An antibody Fv modelled against a putative pterin-4-alpha-carbinolamine dehydratase

The starting design was an antibody Fv, a pair of heavy-chain and light-chain variable domains, set against a putative pterin-4-alpha-carbinolamine dehydratase from Pseudomonadaceae. All structures and binding outcomes described here were computed, and none was measured.

The target sequence was: MSDAQPSQVQAAAAEESRVSDEELTTLLEQIPDWNIRVRNGVKQLEKVYGFKDFKQALNFVNAVGGMAEKANHHPALLLEWGQVTVTWWSHEIKGLHPRDFQLASRTDELSK

The starting design was: VH: QVQLLESGAELARPGASVKLSCKASGYDSLSFDIQWVRQRPGQGLEWIGAILPVVKHARYSQKFKGKATLTADTSSSTASMQLSSLASEDSAVYYCARERRNILYWGQGTSVTVSS VL: DIQMTQSPSSLSASLGGKVTITCKANQDVKNFVAWYQHKPGKGPRLLIYYTNRLESGISSRFSGSGSGRDYSFSISNLEPEDAATYYCLQGDKLPWTFGGGTKLEIK

The two are predicted to dock like this:
Amino acid sequence: MSDAQPSQVQAAAAEESRVSDEELTTLLEQIPDWNIRVRNGVKQLEKVYGFKDFKQALNFVNAVGGMAEKANHHPALLLEWGQVTVTWWSHEIKGLHPRDFQLASRTDELSK
Amino acid sequence: QVQLLESGAELARPGASVKLSCKASGYDSLSFDIQWVRQRPGQGLEWIGAILPVVKHARYSQKFKGKATLTADTSSSTASMQLSSLASEDSAVYYCARERRNILYWGQGTSVTVSS
Amino acid sequence: DIQMTQSPSSLSASLGGKVTITCKANQDVKNFVAWYQHKPGKGPRLLIYYTNRLESGISSRFSGSGSGRDYSFSISNLEPEDAATYYCLQGDKLPWTFGGGTKLEIK
């Protein structure tokens, strides 16, 4: 029987849900052009996509946004002239889950 | 701006190994990978590989697999490259570079001379 | 691997003149092209990134353009300090690859 507080149970579950450092190595090989960034202690997947102009970058942002909405899992999107930066992570576990890698791969498919 | 401090020049015999270091200073260098490039005398620039210090994940060009080994020590903000089985063609200037958003910012280079 | 074909390999020009250097990729590199100045004994110095963006602190005499597979780099109002070797770099896909370099001499 556990007397752990609800917040301690939620923190332990979040840690168990995050990919381990060993798993990160294997998963990153599946998306070789993505990088890991750490912001406020949270690991995130990030990639910069290049485009001819702002219109093409905007179209890509809308495509990724549509995919994210269908998946009910949302990235950060930074739109600039000719570039989009896409950042995936799982907010509730404050880190990376295998789903973030799946969505990163699908983001690559949308850029083709 | 991140500054890179590279280890000093190396003189080695054929078949030996050397370990080059690249210490990053400035703001949090753990967020970006460190890349390695060489230039042989009279030649252009060759990409060797990159390491993501946060997860110590290394990637290599095919030419340098088995020749170069990349490691990182996050506590000292230092990336290292070991070059093994040195031959005369490995004599070159070796650069480390900080990658940010697909852009490289270079160190000053470390000379490696392999002589029999 | 993506190949970057840089032209010309060497070039001589007069003070105050203008030069243009090109790089052609064997596939689309999504405007991830950077240009570096390299002088003996120093690390390469970033001049232009993302095809046409000038690095902070770099003279506007340097410029870049291009898209897809075709990229150009120019230096105007040449100064003696511009004598160096110049490289393009594609940063789209690993392994990142360089052009063969252009040695610029000022006569």

Residues are numbered sequentially along each chain, without a standard antibody scheme. The heavy-chain CDR-H2 loop lay against a target helix bearing Leu24, Thr25 and Glu29 and reached the loop that follows it. CDR-H1 met the target strand at Arg37, while CDR-H3 reached Val48, Glu80 and Thr85 on other strands. The light chain covered the target from Val48 to Phe51 and also touched its Trp81, Gln83 and Asp33. Each new design was made from the best one so far, the incumbent, and compared with it.

The first design combined heavy-chain Ser31 to Asn with heavy-chain His57 to Phe. Ser31, in CDR-H1, had only grazed the target's Ile36, Arg37 and Val38, and His57, in CDR-H2, had rested on its Thr25 and Glu29. The pair was predicted to enhance affinity, and this design became the incumbent. Asn31 packed on Arg37 and hydrogen-bonded to the backbone of Val38, while Phe57 kept the helix contacts and added Leu28. Light-chain Leu94 also gained a backbone hydrogen bond to the target's Asp33. An amide suits an exposed strand backbone and a phenyl ring suits a leucine, but neither edit was tested alone, so the credit could not be divided.

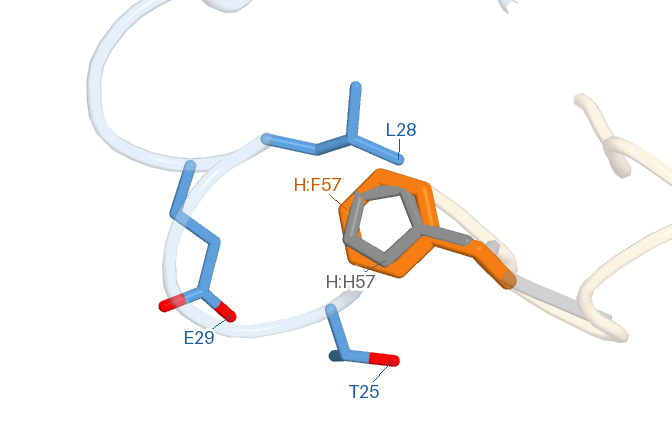
Heavy-chain His57 to Phe beside Thr25, Leu28 and Glu29, with the old side chain gray, the new one orange and the target's residues blue. Here and below, any dashes link polar atoms that lie close in one sampled model; only those that persist from model to model count as bonds in the text.

Light-chain Asp92 to Asn changed a CDR-L3 residue that had only brushed the target's Asp33. Predicted binding went up against the incumbent, and the edit was carried forward. Asn92 made no more contact than the aspartate had, and neighbouring light-chain Lys93 lost its salt bridge to Asp33, so the contacts did not explain the gain. Removing a negative charge near the target's carboxylate may have eased repulsion.

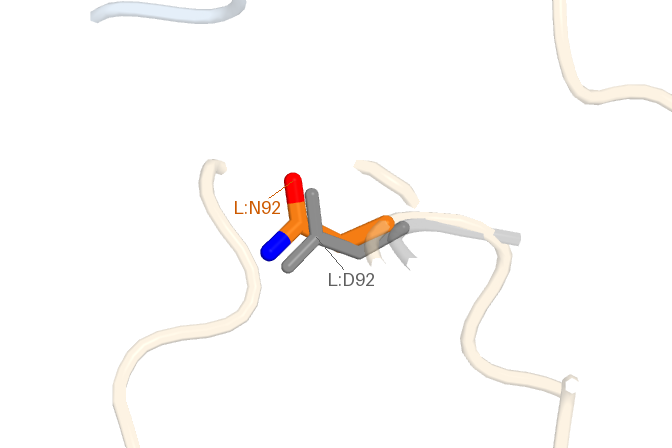
Light-chain Asp92 to Asn, with no target residue near enough to be drawn.

The next design paired heavy-chain Asp33 to Trp with heavy-chain Arg59 to Val. In the incumbent, this CDR-H1 aspartate formed a salt bridge with the target's Arg37. Arg59, in CDR-H2, packed on the target's Pro32 and hydrogen-bonded to the backbone of Leu28, Ile31 and Pro32. The prediction was for greatly reduced binding, and both edits were dropped. The model could not place the variant with confidence. Each edit removed a charged group that had a polar partner, and either might have been responsible.

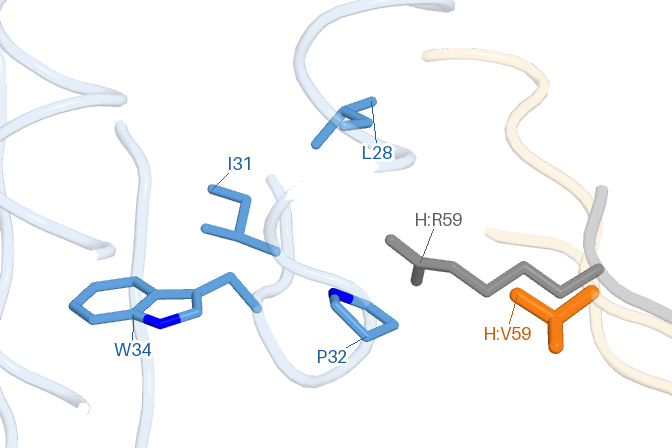
Heavy-chain Arg59 to Val, laid onto the earlier design's pose near the target's Leu28, Ile31, Pro32 and Trp34.

Heavy-chain Asn31 to Arg replaced the amide that lay on the target's Arg37 and bonded to the backbone of Val38. Placed in the incumbent, it shifted predicted binding sharply for the worse and was not kept. No reliable pose emerged. Arginine was probably too long for this close approach to the strand, and it would have brought a positive charge alongside Arg37.

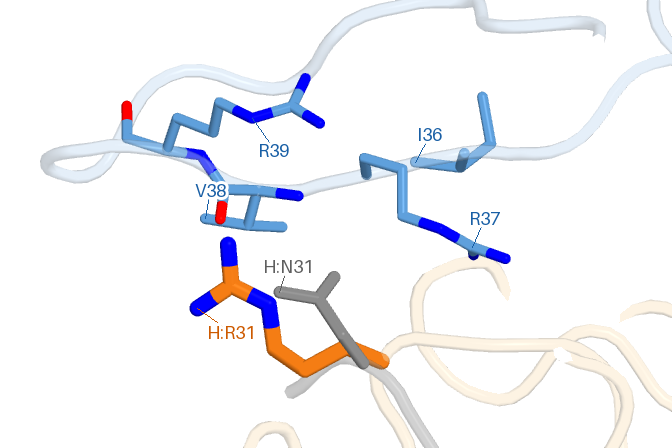
Heavy-chain Asn31 to Arg, laid onto the earlier design's pose beside the target's Ile36, Arg37, Val38 and Arg39.

Heavy-chain Arg59 to Leu, made on its own, altered the residue that lay over the target's Pro32 and bonded to the surrounding backbone. The variant was classed as strongly affinity-lowering in the prediction and was set aside. Its position on the target was uncertain. Leucine could in principle pack on proline, but its side chain offers nothing to backbone carbonyls, which suggested that this site needed more than nonpolar contact.

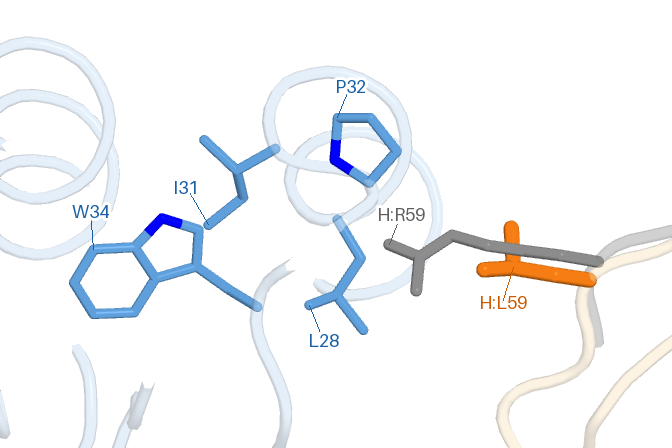
Heavy-chain Arg59 to Leu, laid onto the earlier design's pose near the target's Leu28, Ile31, Pro32 and Trp34.

Heavy-chain Asn31 to Trp put an indole in place of the amide that met the target's Arg37 and Val38. Computed binding fell far below that of the incumbent, which stayed. The model found no dependable arrangement for the complex. Tryptophan can stack against arginine, but here its bulk probably could not be accommodated, and the hydrogen bond to Val38 would have been hard to keep.

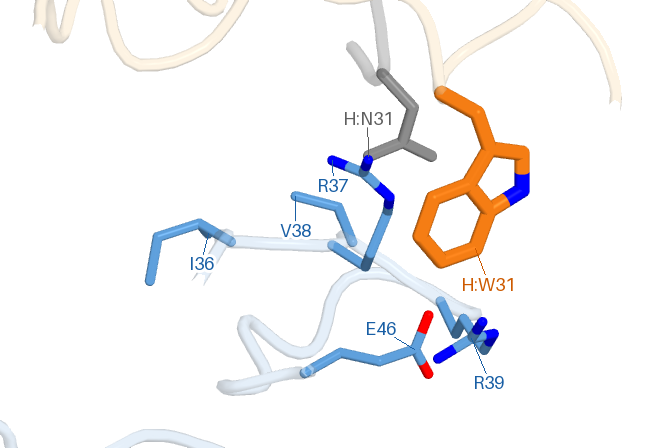
Heavy-chain Asn31 to Trp, laid onto the earlier design's pose among the target's Ile36, Arg37, Val38, Arg39 and Glu46.

Light-chain Arg53 to Met changed a CDR-L2 residue that, in the incumbent, made only glancing contact with the target's Trp81. The predicted effect on binding was essentially none, and the arginine was retained. Met53 had no persistent contact with the target. The position appeared to be peripheral, with little depending on its charge.

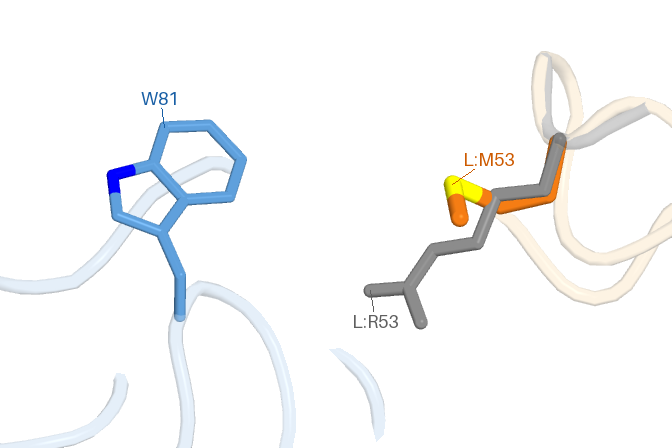
Light-chain Arg53 to Met near the target's Trp81.

Heavy-chain Arg101 to Asn was then combined with light-chain Leu94 to Phe. Arg101, in CDR-H3, packed on the target's Val48, formed a salt bridge with Glu80 and hydrogen-bonded to Thr85. Leu94, in CDR-L3, made the backbone hydrogen bond to the target's Asp33. Together the edits moved predicted binding steeply downward, and neither was adopted. No trustworthy pose was obtained. Asparagine lacks the reach and charge of arginine, a plausible cause, although the phenylalanine's share could not be separated.

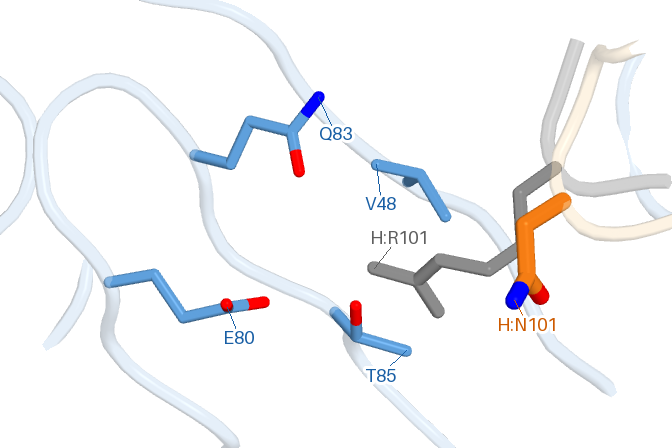
Heavy-chain Arg101 to Asn with the target's Val48, Glu80, Gln83 and Thr85.

Heavy-chain Arg59 to Tyr exchanged the guanidinium that bonded to the target's backbone at Leu28, Ile31 and Pro32 for a phenol. The model marked this variant as severely affinity-lowering, and the incumbent stood. The complex had no well-defined pose. Tyrosine can donate a hydrogen bond, but a neutral hydroxyl on a rigid ring was apparently a poor substitute for a flexible, positively charged side chain.

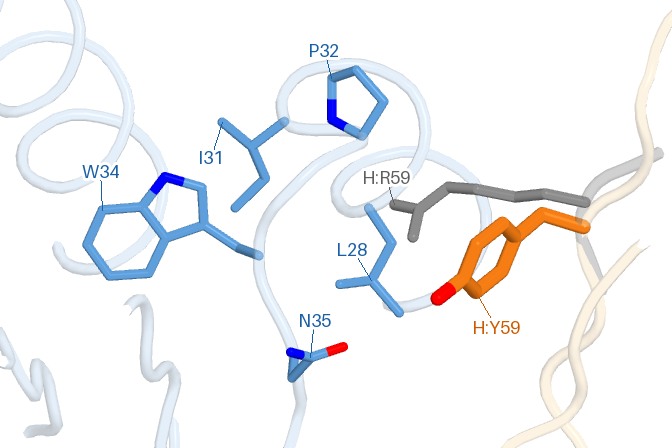
Heavy-chain Arg59 to Tyr, laid onto the earlier design's pose near the target's Leu28, Ile31, Pro32, Trp34 and Asn35.

Heavy-chain Asn31 to Tyr returned to the residue that packed on the target's Arg37 and bonded to Val38. Predicted binding was far down on the incumbent, and the edit was discarded. The model again failed to settle on a pose. Arginine, tryptophan and tyrosine differ in chemistry but are all large, whereas serine and asparagine had both been accommodated, so limited room was the simplest common explanation.

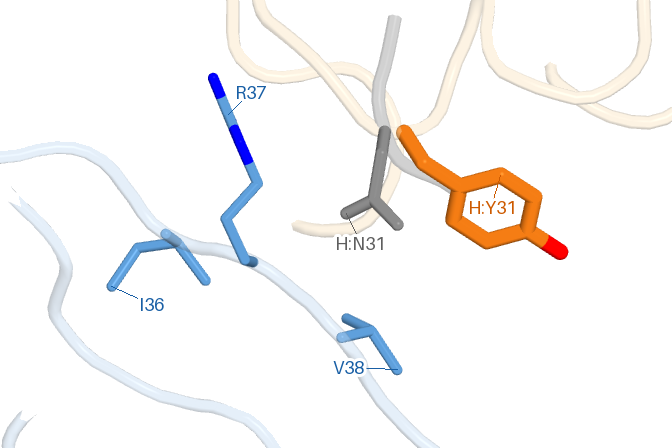
Heavy-chain Asn31 to Tyr, laid onto the earlier design's pose beside the target's Ile36, Arg37 and Val38.

Heavy-chain Arg101 to Met kept a long side chain where arginine had contacted the target's Val48, Glu80 and Thr85. The computed verdict was a large loss of binding, and arginine stayed. The variant could not be positioned reliably. Methionine might have covered Val48, but it could neither pair with Glu80 nor donate a hydrogen bond to Thr85, which pointed to the importance of arginine's polar end.

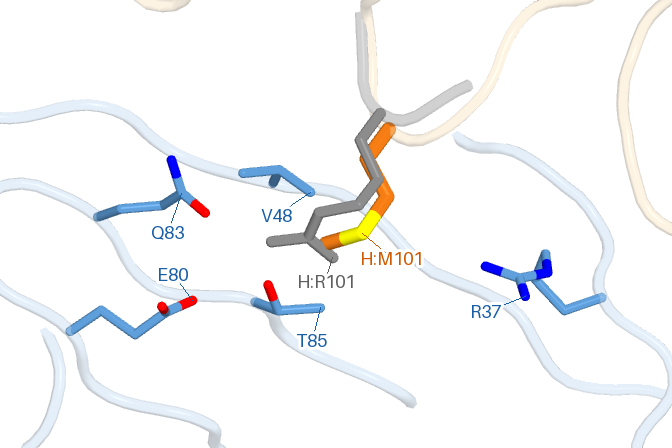
Heavy-chain Arg101 to Met with the target's Arg37, Val48, Glu80, Gln83 and Thr85.

Heavy-chain Leu52 to Thr shortened a CDR-H2 residue that packed on the target's Asn35. The edit left predicted binding about where it was and was not carried forward. Thr52 packed on the target's Ile36 instead, and other contacts rearranged. Heavy-chain Asp33 traded its salt bridge with the target's Arg37 for a hydrogen bond to Asn35, heavy-chain Arg100 came close to the like-charged Arg37, and heavy-chain Arg59 lost its contacts with the target's Pro32. The new contacts may have offset the losses, though the balance was not obvious from the structure.

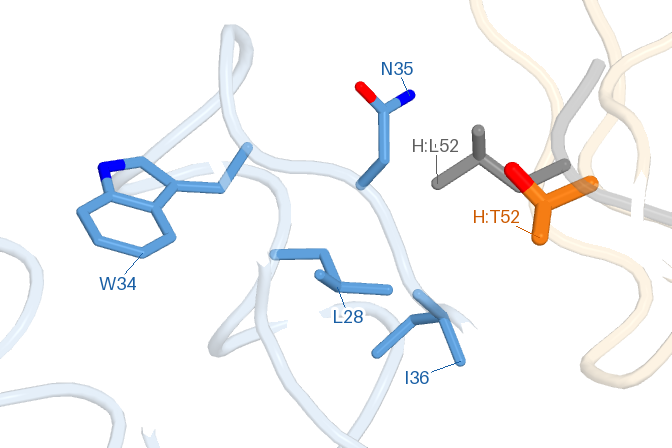
Heavy-chain Leu52 to Thr near the target's Leu28, Trp34, Asn35 and Ile36.

Heavy-chain Val55 to Gln altered a CDR-H2 residue that nestled against the target's Leu24, Ile36 and Lys43. The variant was predicted to lower affinity greatly and was rejected. It yielded no credible pose. Leucine, isoleucine and the hydrocarbon stem of lysine make a largely nonpolar seat, which probably suited a compact valine much better than a longer, polar amide.

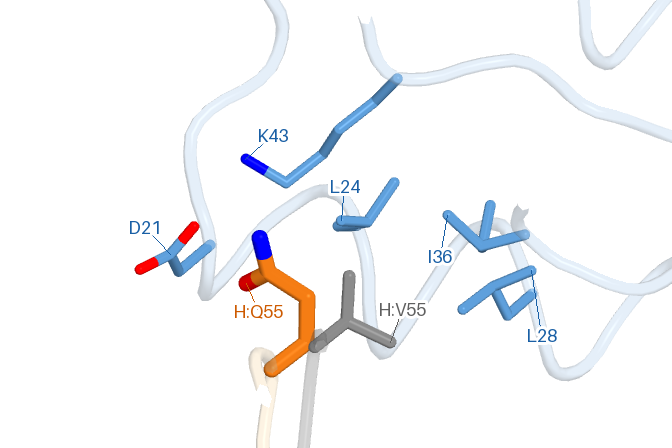
Heavy-chain Val55 to Gln, laid onto the earlier design's pose among the target's Asp21, Leu24, Leu28, Ile36 and Lys43.

Heavy-chain Arg101 to Lys preserved the positive charge of the residue that met the target's Val48, Glu80 and Thr85. Modelled binding dropped far below the incumbent's, and the edit was not kept. Lys101 still packed on Val48 and formed the salt bridge with Glu80, but the hydrogen bond to Thr85 was gone. Charge alone was apparently insufficient. The broad guanidinium group, able to engage Glu80 and Thr85 together, was probably what all the replacements tried here had lacked.

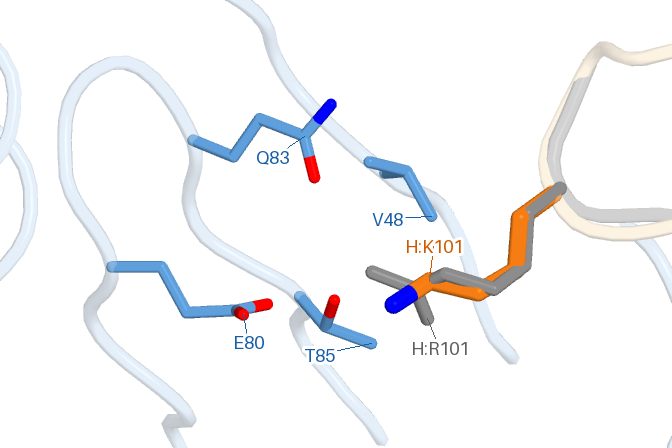
Heavy-chain Arg101 to Lys with the target's Val48, Glu80, Gln83 and Thr85.

Light-chain Asn31 to Gln lengthened a CDR-L1 residue that, in the incumbent, scarcely reached the target's Phe51 and Lys52. The prediction was for enhanced binding, and this design became the incumbent. Gln31 packed on both loop residues. The extra methylene probably closed a small gap while keeping a polar tip suited to the edge of the interface.

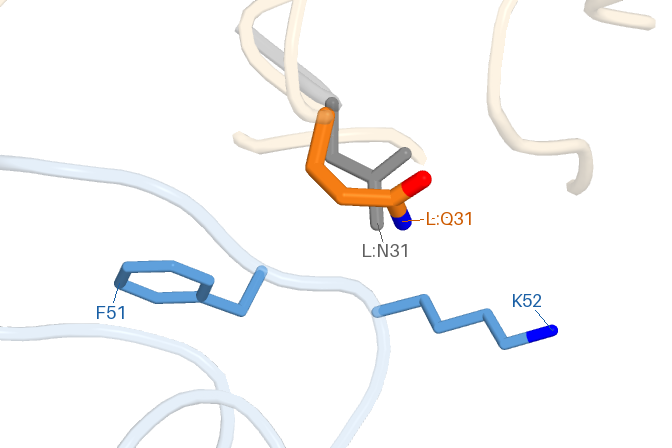
Light-chain Asn31 to Gln beside the target's Phe51 and Lys52.

Heavy-chain Arg59 to Lys was made in this new incumbent, where the arginine packed on the target's Pro32 and hydrogen-bonded to the backbone of Ile31, Pro32 and Trp34. It left predicted binding essentially unchanged, and arginine was retained. Lys59 kept the packing and the hydrogen bond at Pro32, though not the other bonds. Set beside the leucine and tyrosine variants, this suggested that a long, flexible, positively charged donor mattered more here than the full network of bonds.

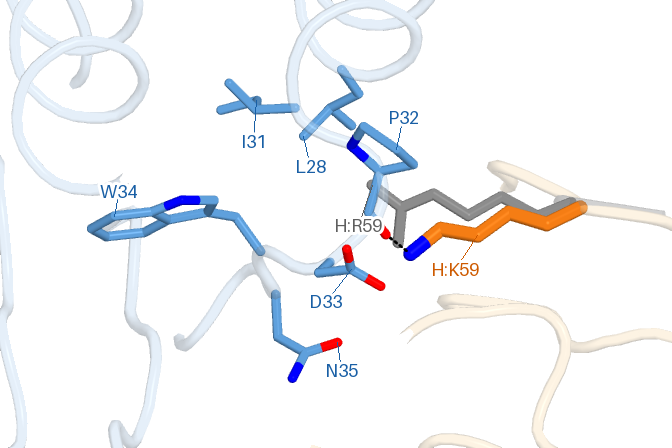
Heavy-chain Arg59 to Lys near the target's Leu28, Ile31, Pro32, Asp33, Trp34 and Asn35.

The best design overall carried heavy-chain Ser31 to Asn and His57 to Phe, together with light-chain Asp92 to Asn and Asn31 to Gln. It was predicted to bind far better than the starting design, and its interface was modelled with confidence.

Its sequence was: VH: QVQLLESGAELARPGASVKLSCKASGYDSLNFDIQWVRQRPGQGLEWIGAILPVVKFARYSQKFKGKATLTADTSSSTASMQLSSLASEDSAVYYCARERRNILYWGQGTSVTVSS VL: DIQMTQSPSSLSASLGGKVTITCKANQDVKQFVAWYQHKPGKGPRLLIYYTNRLESGISSRFSGSGSGRDYSFSISNLEPEDAATYYCLQGNKLPWTFGGGTKLEIK

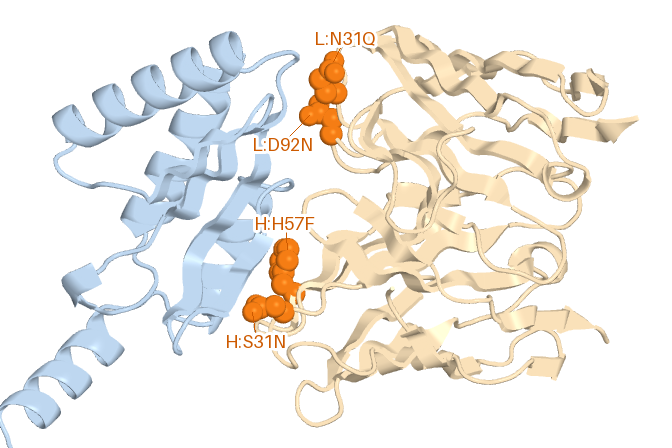
The whole final complex, with the target pale blue, the binder pale orange and the side chains that differ from the start shown as orange spheres.

The predictions favored a binder anchored by two basic heavy-chain residues. Position 101 called for arginine, which in the final model lay on the target's Val48 and engaged Glu80, Gln83 and Thr85, and even lysine was a poor substitute. Position 59 accepted arginine or lysine against the target's backbone around Pro32, but not leucine or tyrosine. Heavy-chain position 31 suited a small polar residue beside the target's Arg37 and Val38, with no apparent room for arginine or large aromatics, and position 55 favored valine over glutamine against the target's Leu24 and Ile36. Heavy-chain Phe57 on the target helix and heavy-chain Asp33 opposite the target's Arg37 belonged to the best design, although neither position was edited alone.

On the light chain, the predictions favored glutamine at position 31 to reach the target's Phe51 and Lys52, and a neutral amide over an acid at position 92, near the target's Asp33. Light-chain Phe32 and Tyr50 packed on the target but were never varied, while light-chain position 53 and heavy-chain position 52 each tolerated the one substitution tried. The modelled gains came from modest changes that tightened a fit or removed a charge, and the changes to avoid were those that disturbed the basic anchors, crowded the target strand or put a polar group in its nonpolar seat.